Q: What is the target, and how does the starting design sit on it? Here are the sequences.

Target: MSGKPLVRLNPGDDAKVERINAGWNATKRLYEMGLNTGAKFKVVKNDRGPIILSLSGNKIAIGRGLAQKIMVNE

Starting antibody Fv: VH: QVQLVQSGAEVKKPGASVKVSCKASGYTFTVLMMNWVRQAPGQGLEWMGEIYLGVGHTFYDEKFQGRVTMTRDTSISTAYMELSRLRSDDTAVYYCARYVIEGGEIKVYWGQGTTVTVSS VL: DIQMTQSPSFLSASVGDRVTITCRASQSISYDLAWYQQKPEKAPKRLIYKADNLDSGVPSRFSGSGSGTEFTLTISSLQPEDFATYYCQQGEETPYTFGQGTKLEIK

The predicted pose of the binder on its target:
């Protein structure tokens, strides 16, 4: 079993992508954004809308549906 | 040009293990995943699992969980699939298939296949 | 797991014929479907990705359509080199399952 879904993290949490349980196109988009397996990031915002992450000094937004498919370790 | 070259044919007895290699070239090795797919004689294609080449994370089809191990060695750009406790119905051609990003789209490249025969 | 069912399993046709192969998913896979051609003793070759996009180098007589649960591969005018086995594969979620295959034979 892997860690927990990214959607369950709180603002301020640091985490690393363990695996991506998404299909072909979603996986390609995540790799292009730098949120690939092994990527380290901090959660900036996680309210009702898209989740905002800090990744390599940039902020990126991901939808909550996709965030449920990204397994992470704290 | 992207190329995948697999190891040669294997003959094994039931209960043994086999480890098939897949050497990749022509693209950054650590991008995306390598998939393993097998095909028993006269049968269709069967997806076995994948490995993310950069970090080594794997996902296996449940029917192979506990018997299959997928690994890679980034220093020699090679992926491996090991299947243990072989049975006669594991006789198949085993393929590696690699996803890459070219021109903004996912492309797939296949190895030539490795025949594994399991017989007593 | 998402099951992929192809029909027909066998198809006999003549050069010049229009051929249609259908693939059904047990649940919606949106557009995440690929079509493969495989000739004896060869690795599969992808023809179509994202349901209706022709892969580079693939003849224009091949086309794909569909979304959701029903998908079709069409060969508009069958050529001698098209006699092969055809597979669909879904890419919506792991395991990325294949259909059982359709063997296309010359009449």
């Amino acid at each position: 079993m892997s860690g927990k879904p990214l959607v369950r993290l709180n603002p301020g949490d640091d985490a690393k992508v363990e695996r991506i349980n998404a299909g072909w196109n979603a996986t390609k988009r995540l790799y292009e954004m730098g949120l690939n397996t092994g990527a380290k990031f901090k959660v900036v915002k996680n309210d009702r809308g898209p989740i905002i992450l800090s990744l390599s000094g940039n902020k990126i937004a991901i939808g909550r549906g996709l965030a449920q498919k990204i397994m992470v370790n704290e | 040009q992207v190329q995948l070259v697999q190891s040669g044919a294997e003959v094994k007895k039931p209960g043994a293990s086999v480890k098939v290699s897949c050497k990749a070239s022509g693209y950054t090795f650590t991008v995306l995943m390598m998939n393993w797919v097998r095909q028993a004689p006269g049968q269709g294609l069967e997806w076995m699992g994948e490995i993310y080449l950069g970090v080594g994370h794997t996902f296996y089809d449940e029917k192979f969980q506990g018997r299959v191990t997928m690994t890679r060695d980034t220093s020699i750009s090679t992926a491996y699939m090991e299947l243990s406790r072989l049975r006669s119905d594991d006789t198949a051609v085993y393929y590696c298939a690699r996803y890459v990003i070219e021109g903004g789209e996912i492309k797939v490249y296949w190895g030539q296949g490795t025949t594994v025969t399991v017989s007593s | 797991d998402i099951q992929m069912t192809q029909s027909p399993s066998f198809l006999s046709a003549s050069v010049g014929d229009r051929v249609t192969i259908t693939c059904r998913a047990s649940q919606s896979i949106s557009y995440d479907l690929a079509w493969y051609q495989q000739k004896p003793e060869k690795a599969p070759k992808r023809l179509i990705y994202k349901a209706d996009n022709l892969d580079s180098g693939v003849p224009s007589r091949f086309s794909g359509s569909g979304s959701g649960t029903e998908f079709t591969l069409t060969i508009s005018s069958l050529q001698p080199e098209d006699f092969a086995t055809y597979y669909c594969q879904q890419g919506e979620e792991t395991p990325y399952t294949f259909g059982q295959g359709t063997k296309l034979e010359i009449k």

A: The target is a ferrous iron transporter FeoA-like domain-containing protein. All structures and effects described here are predictions from a structural model, plausible but not verified by experiment. Binder residues are marked heavy or light, and numbering runs sequentially along each chain.

The helical target residue W24 lies among heavy Y99 and I106 and light A34, Q89 and Y96, and forms a backbone-to-backbone hydrogen bond with light G91. CDR-H3 also meets target K28, CDR-H1 touches target Y31, and CDR-H2 covers the target's strand residues E18 to I20 and loop residue T37. Each trial mutates the best design so far, the template.

Q: What does light Y96R, in CDR-L3, do?

A: Predicted affinity rises, and this variant becomes the template. Like tyrosine, arginine lies against target W24 and hydrogen-bonds to the backbone of target A22. Elsewhere, light E92 gains a salt bridge with target K69, light D32 touches target G23, and the light T94 backbone bonds to target N21, while heavy Y99 loses its hydrogen bond to target W24. The benefit may come from the light chain settling more closely.

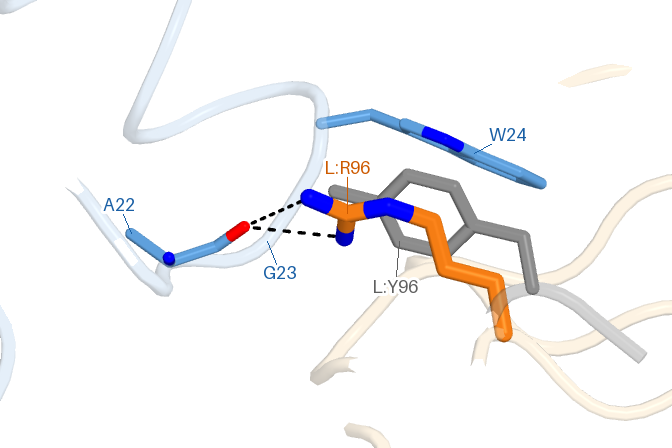
Light Y96R beside target A22, G23 and W24, with the old side chain gray, the new one orange and target residues blue. Here and below, any dashes link polar atoms that lie close in one sampled model; the text goes by what most predictions agree on, which may be fewer bonds.

Q: And heavy G104Y, in CDR-H3?

A: The mutation is predicted to be deleterious. The glycine backbone hydrogen-bonds to target K28, whereas the tyrosine variant cannot be placed reliably. A large ring may not suit this part of the loop.

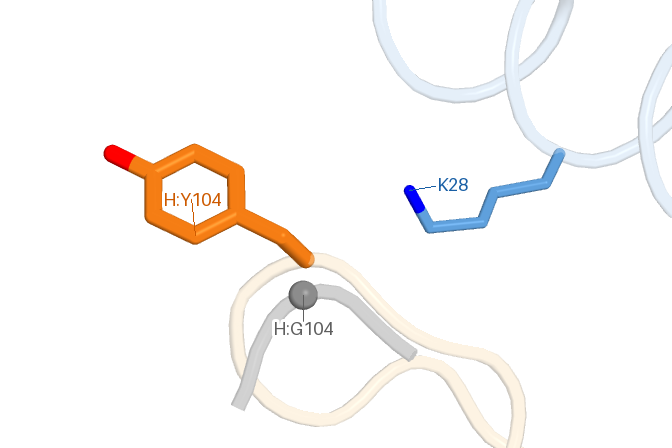
Heavy G104Y beside target K28.

Q: What about heavy Y52V and I106E with light A34W?

A: Predicted affinity falls sharply. In the template, heavy Y52 bonds to the target I20 backbone, heavy I106 rests against target W24 and K28, and light A34 also touches W24. The variant's binding geometry is uncertain. Charge or extra bulk beside the target's tryptophan could be responsible, but this trial cannot separate the mutations.

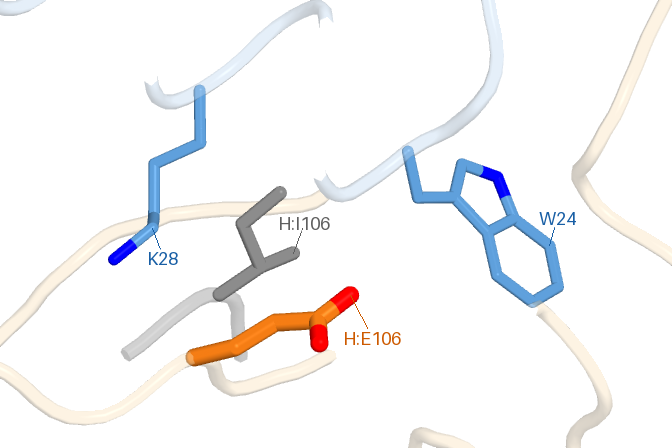
Heavy I106E near target W24 and K28, with the variant laid onto the template's pose.

Q: How do heavy T30V, light Q89Y and light G91S fare together?

A: They are predicted to be strongly deleterious. Heavy T30 only grazes target Y31, while light Q89 and G91 both engage target W24. No dependable arrangement emerges for the variant, so crowding around that tryptophan is only a possible explanation.

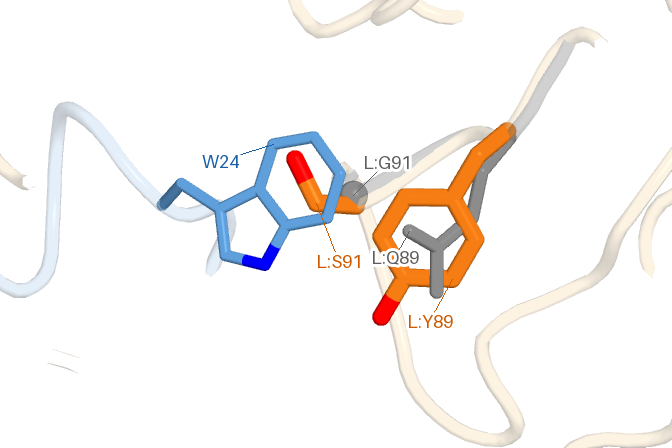
Light G91S and Q89Y near target W24, with the variant laid onto the template's pose.

Q: What happens with heavy G104D?

A: Predicted affinity falls. Aspartate keeps the backbone hydrogen bond to target K28, so the contacts do not explain the loss. Since tyrosine also does worse here, the loop may rely on glycine's small size or backbone freedom, even with a positive lysine nearby.

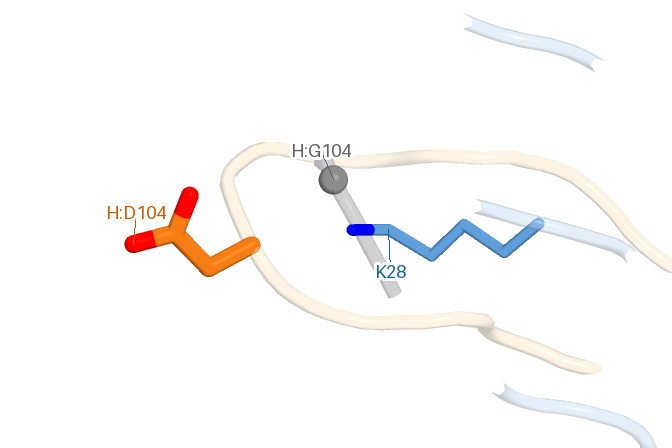
Heavy G104D next to target K28.

Q: And light Q89A, in CDR-L3?

A: This is predicted to be deleterious. Glutamine lies against target W24, and with alanine the model is unsure how the partners meet. Shortening the side chain probably removes part of the wall around the tryptophan.

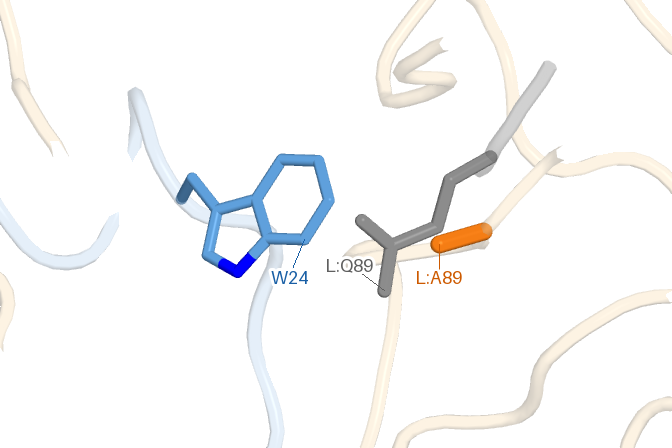
Light Q89A beside target W24.

Q: What does heavy F59V do in CDR-H2?

A: It is predicted to be neutral, so the template stays. Phenylalanine covers target R19, I20 and N21, whereas valine makes no lasting contact. Heavy Y52 picks up target T37, and light T94 loses its backbone bond to target N21. The ring's contacts appear dispensable.

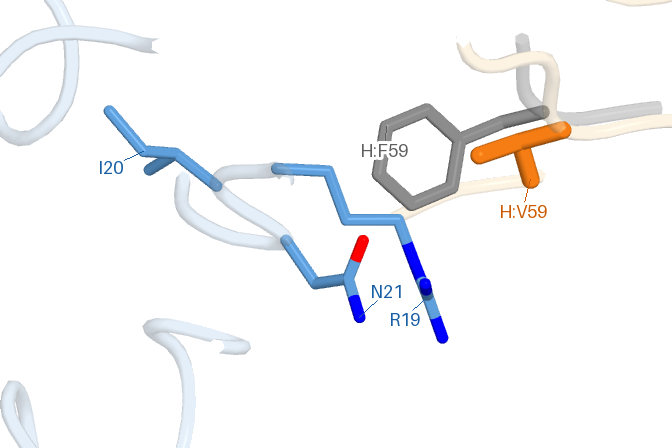
Heavy F59V beside target R19, I20 and N21.

Q: How about heavy V31L and L32Y with light D32R?

A: There is a large fall in predicted affinity. Both CDR-H1 residues originally touch target Y31, and light D32, in CDR-L1, touches target G23. The new contacts cannot be read with confidence, leaving open whether the larger side chains or the reversed charge matter more.

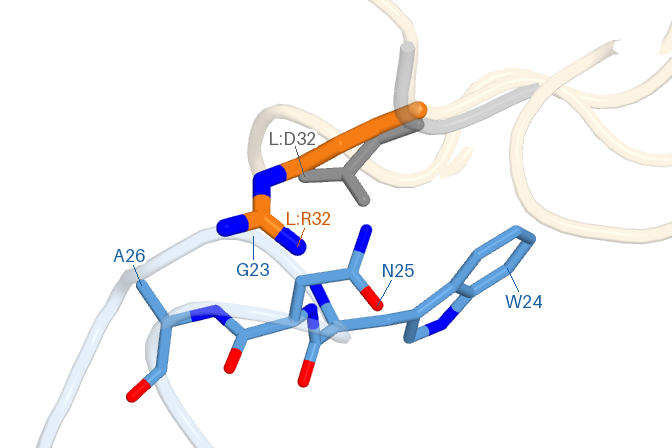
Light D32R near target G23 to A26, with the variant laid onto the template's pose.

Q: And heavy F59I with light D32N and G91L?

A: The combination is predicted to be highly deleterious. It alters residues that meet target R19 to N21, G23 and W24, respectively, and yields no trustworthy structure. Because heavy position 59 tolerates valine, the light mutations are the likelier causes.

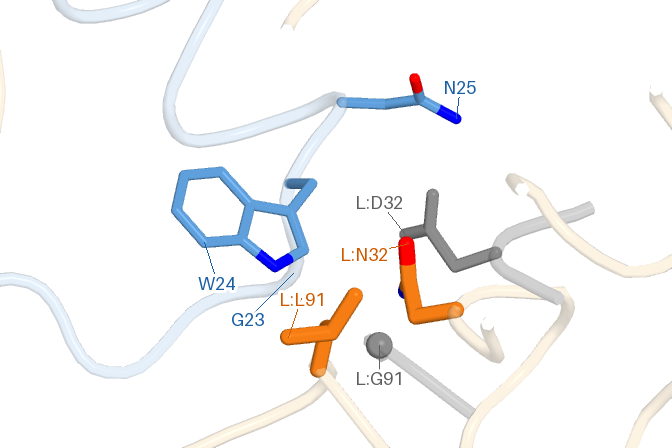
Light D32N and G91L beside target G23, W24 and N25.

Q: What comes of heavy Y52S, in CDR-H2?

A: Predicted affinity is about unchanged, and the mutation is not kept. Tyrosine's hydrogen bond to the target I20 backbone gives way to serine resting against target T37. Heavy Y99 regains its bond to target W24, while heavy F59 leaves target R19. These gains and losses may roughly cancel.

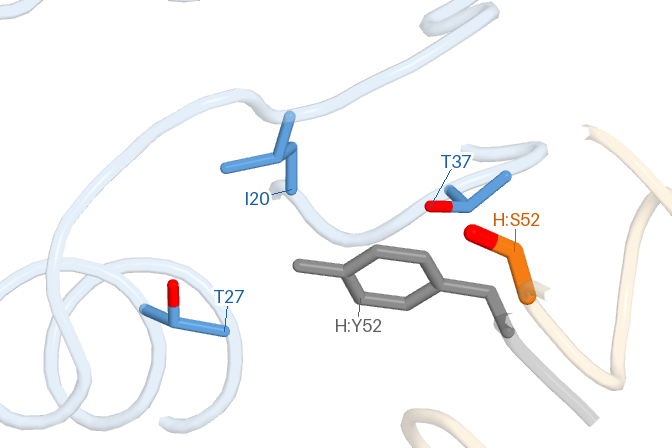
Heavy Y52S with target I20, T27 and T37.

Q: What about heavy I106D, in CDR-H3?

A: Predicted affinity falls. Isoleucine offers a nonpolar surface to target W24 and K28, and the aspartate variant has no well-defined placement. A short, charged side chain is probably a poor partner for the tryptophan ring, which also fits the earlier trial containing heavy I106E.

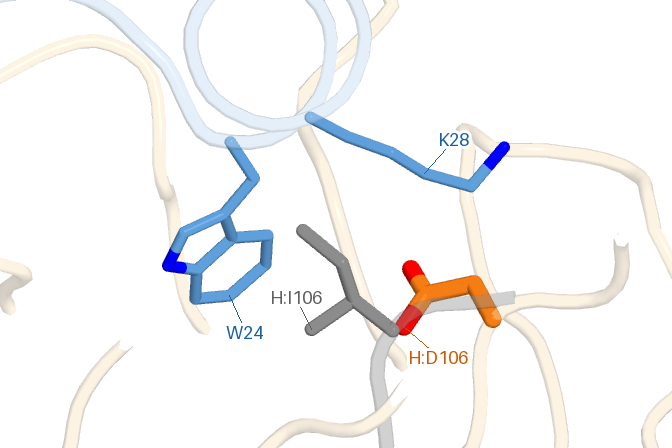
Heavy I106D beside target W24 and K28.

Q: And light G91L by itself?

A: It is predicted to be strongly deleterious. Glycine bonds backbone to backbone with target W24, and with leucine the complex becomes uncertain. Such a close approach probably leaves little room for a side chain. This mutation alone could account for the loss in the earlier combination containing it.

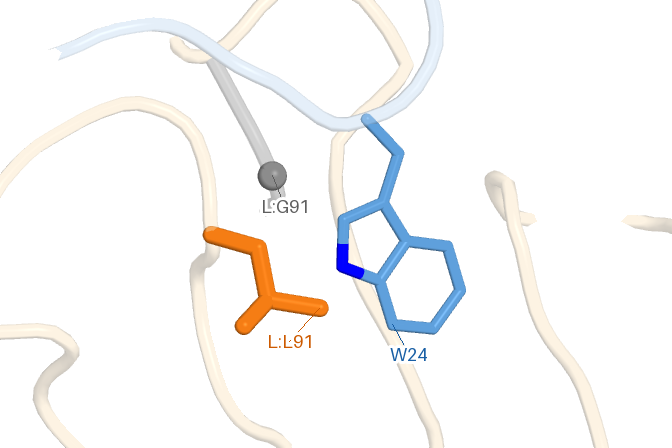
Light G91L beside target W24.

Q: How do heavy V31F and F59V fare with light G91D?

A: Predicted affinity falls steeply. The original residues contact target Y31, R19 to N21, and W24, respectively, but their replacements cannot be positioned reliably. Heavy F59V is neutral alone, and every tested variant lacking light G91 does badly. That points toward light G91D, although heavy V31F may contribute.

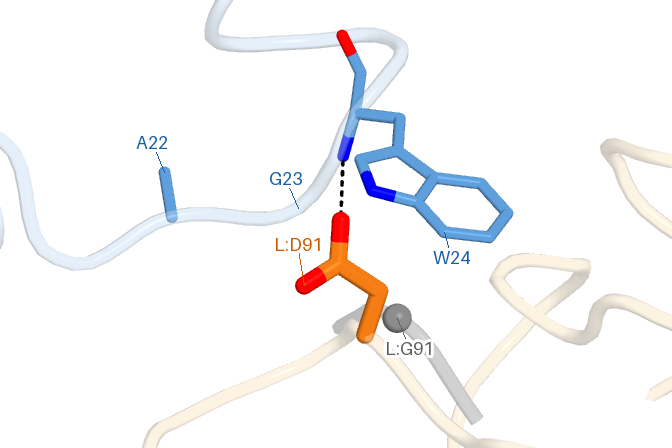
Light G91D beside target A22, G23 and W24.

Q: What does light D32E do?

A: It is predicted to be beneficial and joins light Y96R in the template. Aspartate touches only target G23, while glutamate also lies against target W24 and N25 and hydrogen-bonds to their backbones. The extra methylene plausibly lets the carboxylate reach the start of the helix, where exposed backbone NH groups suit a negative charge.

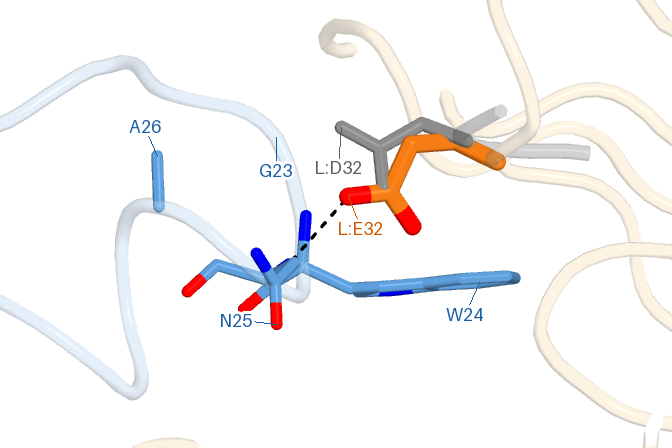
Light D32E beside target G23, W24, N25 and A26.

Q: And heavy Y52D and I106L with light T94K?

A: Predicted affinity rises greatly, and all three enter the template. Heavy Y52, which now leans on target T27, becomes an aspartate that touches and hydrogen-bonds to target T37. Heavy L106 preserves the nonpolar contact with target W24 and K28. In CDR-L3, light K94 trades threonine's bond to target N21 for one to the target I20 backbone.

Elsewhere, heavy H57 gains contact with target E18, and the heavy T58 backbone bonds to target R19. Light E92 loses its backbone bond with target G23, and light K50 comes near the like-charged target K28. A closer fit along the target's strand may outweigh these costs, but no single mutation can be credited.

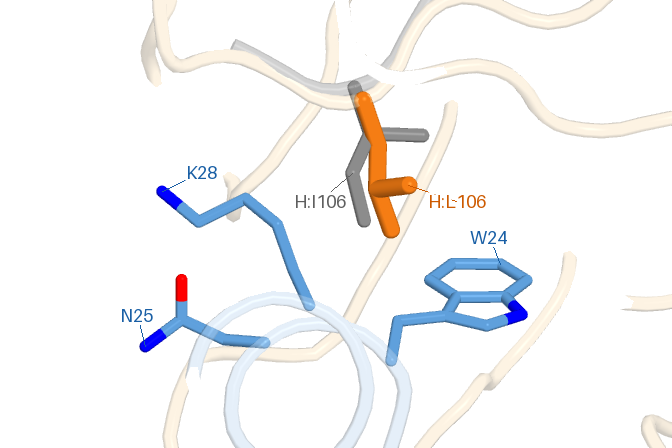
Heavy I106L beside target W24, N25 and K28.

Q: Which design ranks best overall?

A: The one carrying heavy Y52D and I106L with light D32E, T94K and Y96R. Its predicted affinity is far above the starting design's, and its interface is modelled with confidence.

Final design: VH: QVQLVQSGAEVKKPGASVKVSCKASGYTFTVLMMNWVRQAPGQGLEWMGEIDLGVGHTFYDEKFQGRVTMTRDTSISTAYMELSRLRSDDTAVYYCARYVIEGGELKVYWGQGTTVTVSS VL: DIQMTQSPSFLSASVGDRVTITCRASQSISYELAWYQQKPEKAPKRLIYKADNLDSGVPSRFSGSGSGTEFTLTISSLQPEDFATYYCQQGEEKPRTFGQGTKLEIK

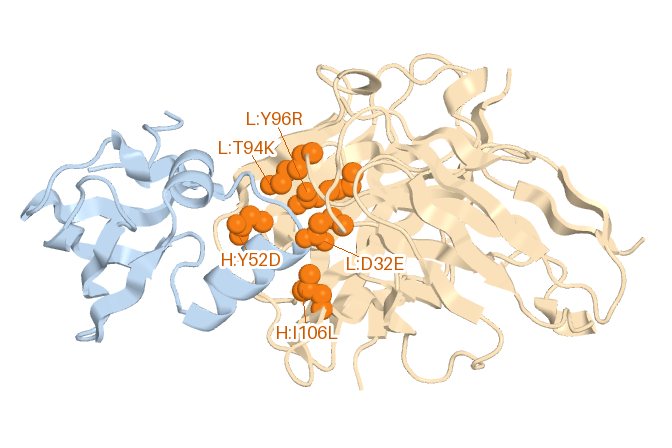
The whole final complex, with the target pale blue, the binder pale orange and side chains that differ from the start as orange spheres.

Q: What does this target want from a binder?

A: The predictions favor a close-fitting pocket around target W24, with glycine at light 91, glutamine at light 89, arginine at light 96 and a nonpolar leucine or isoleucine at heavy 106. They also favor glutamate at light 32 to reach the helix backbone, and glycine at heavy 104 beside target K28. Aspartate at heavy 52 and lysine at light 94 supply hydrogen bonds to target T37 and I20, though they are supported only as a set with heavy L106.

Heavy 52 and 59 can each give up an aromatic ring at little predicted cost. The changes to avoid, on these predictions, are adding a side chain at light 91 or heavy 104, trimming light 89 to alanine, and placing a negative charge at heavy 106.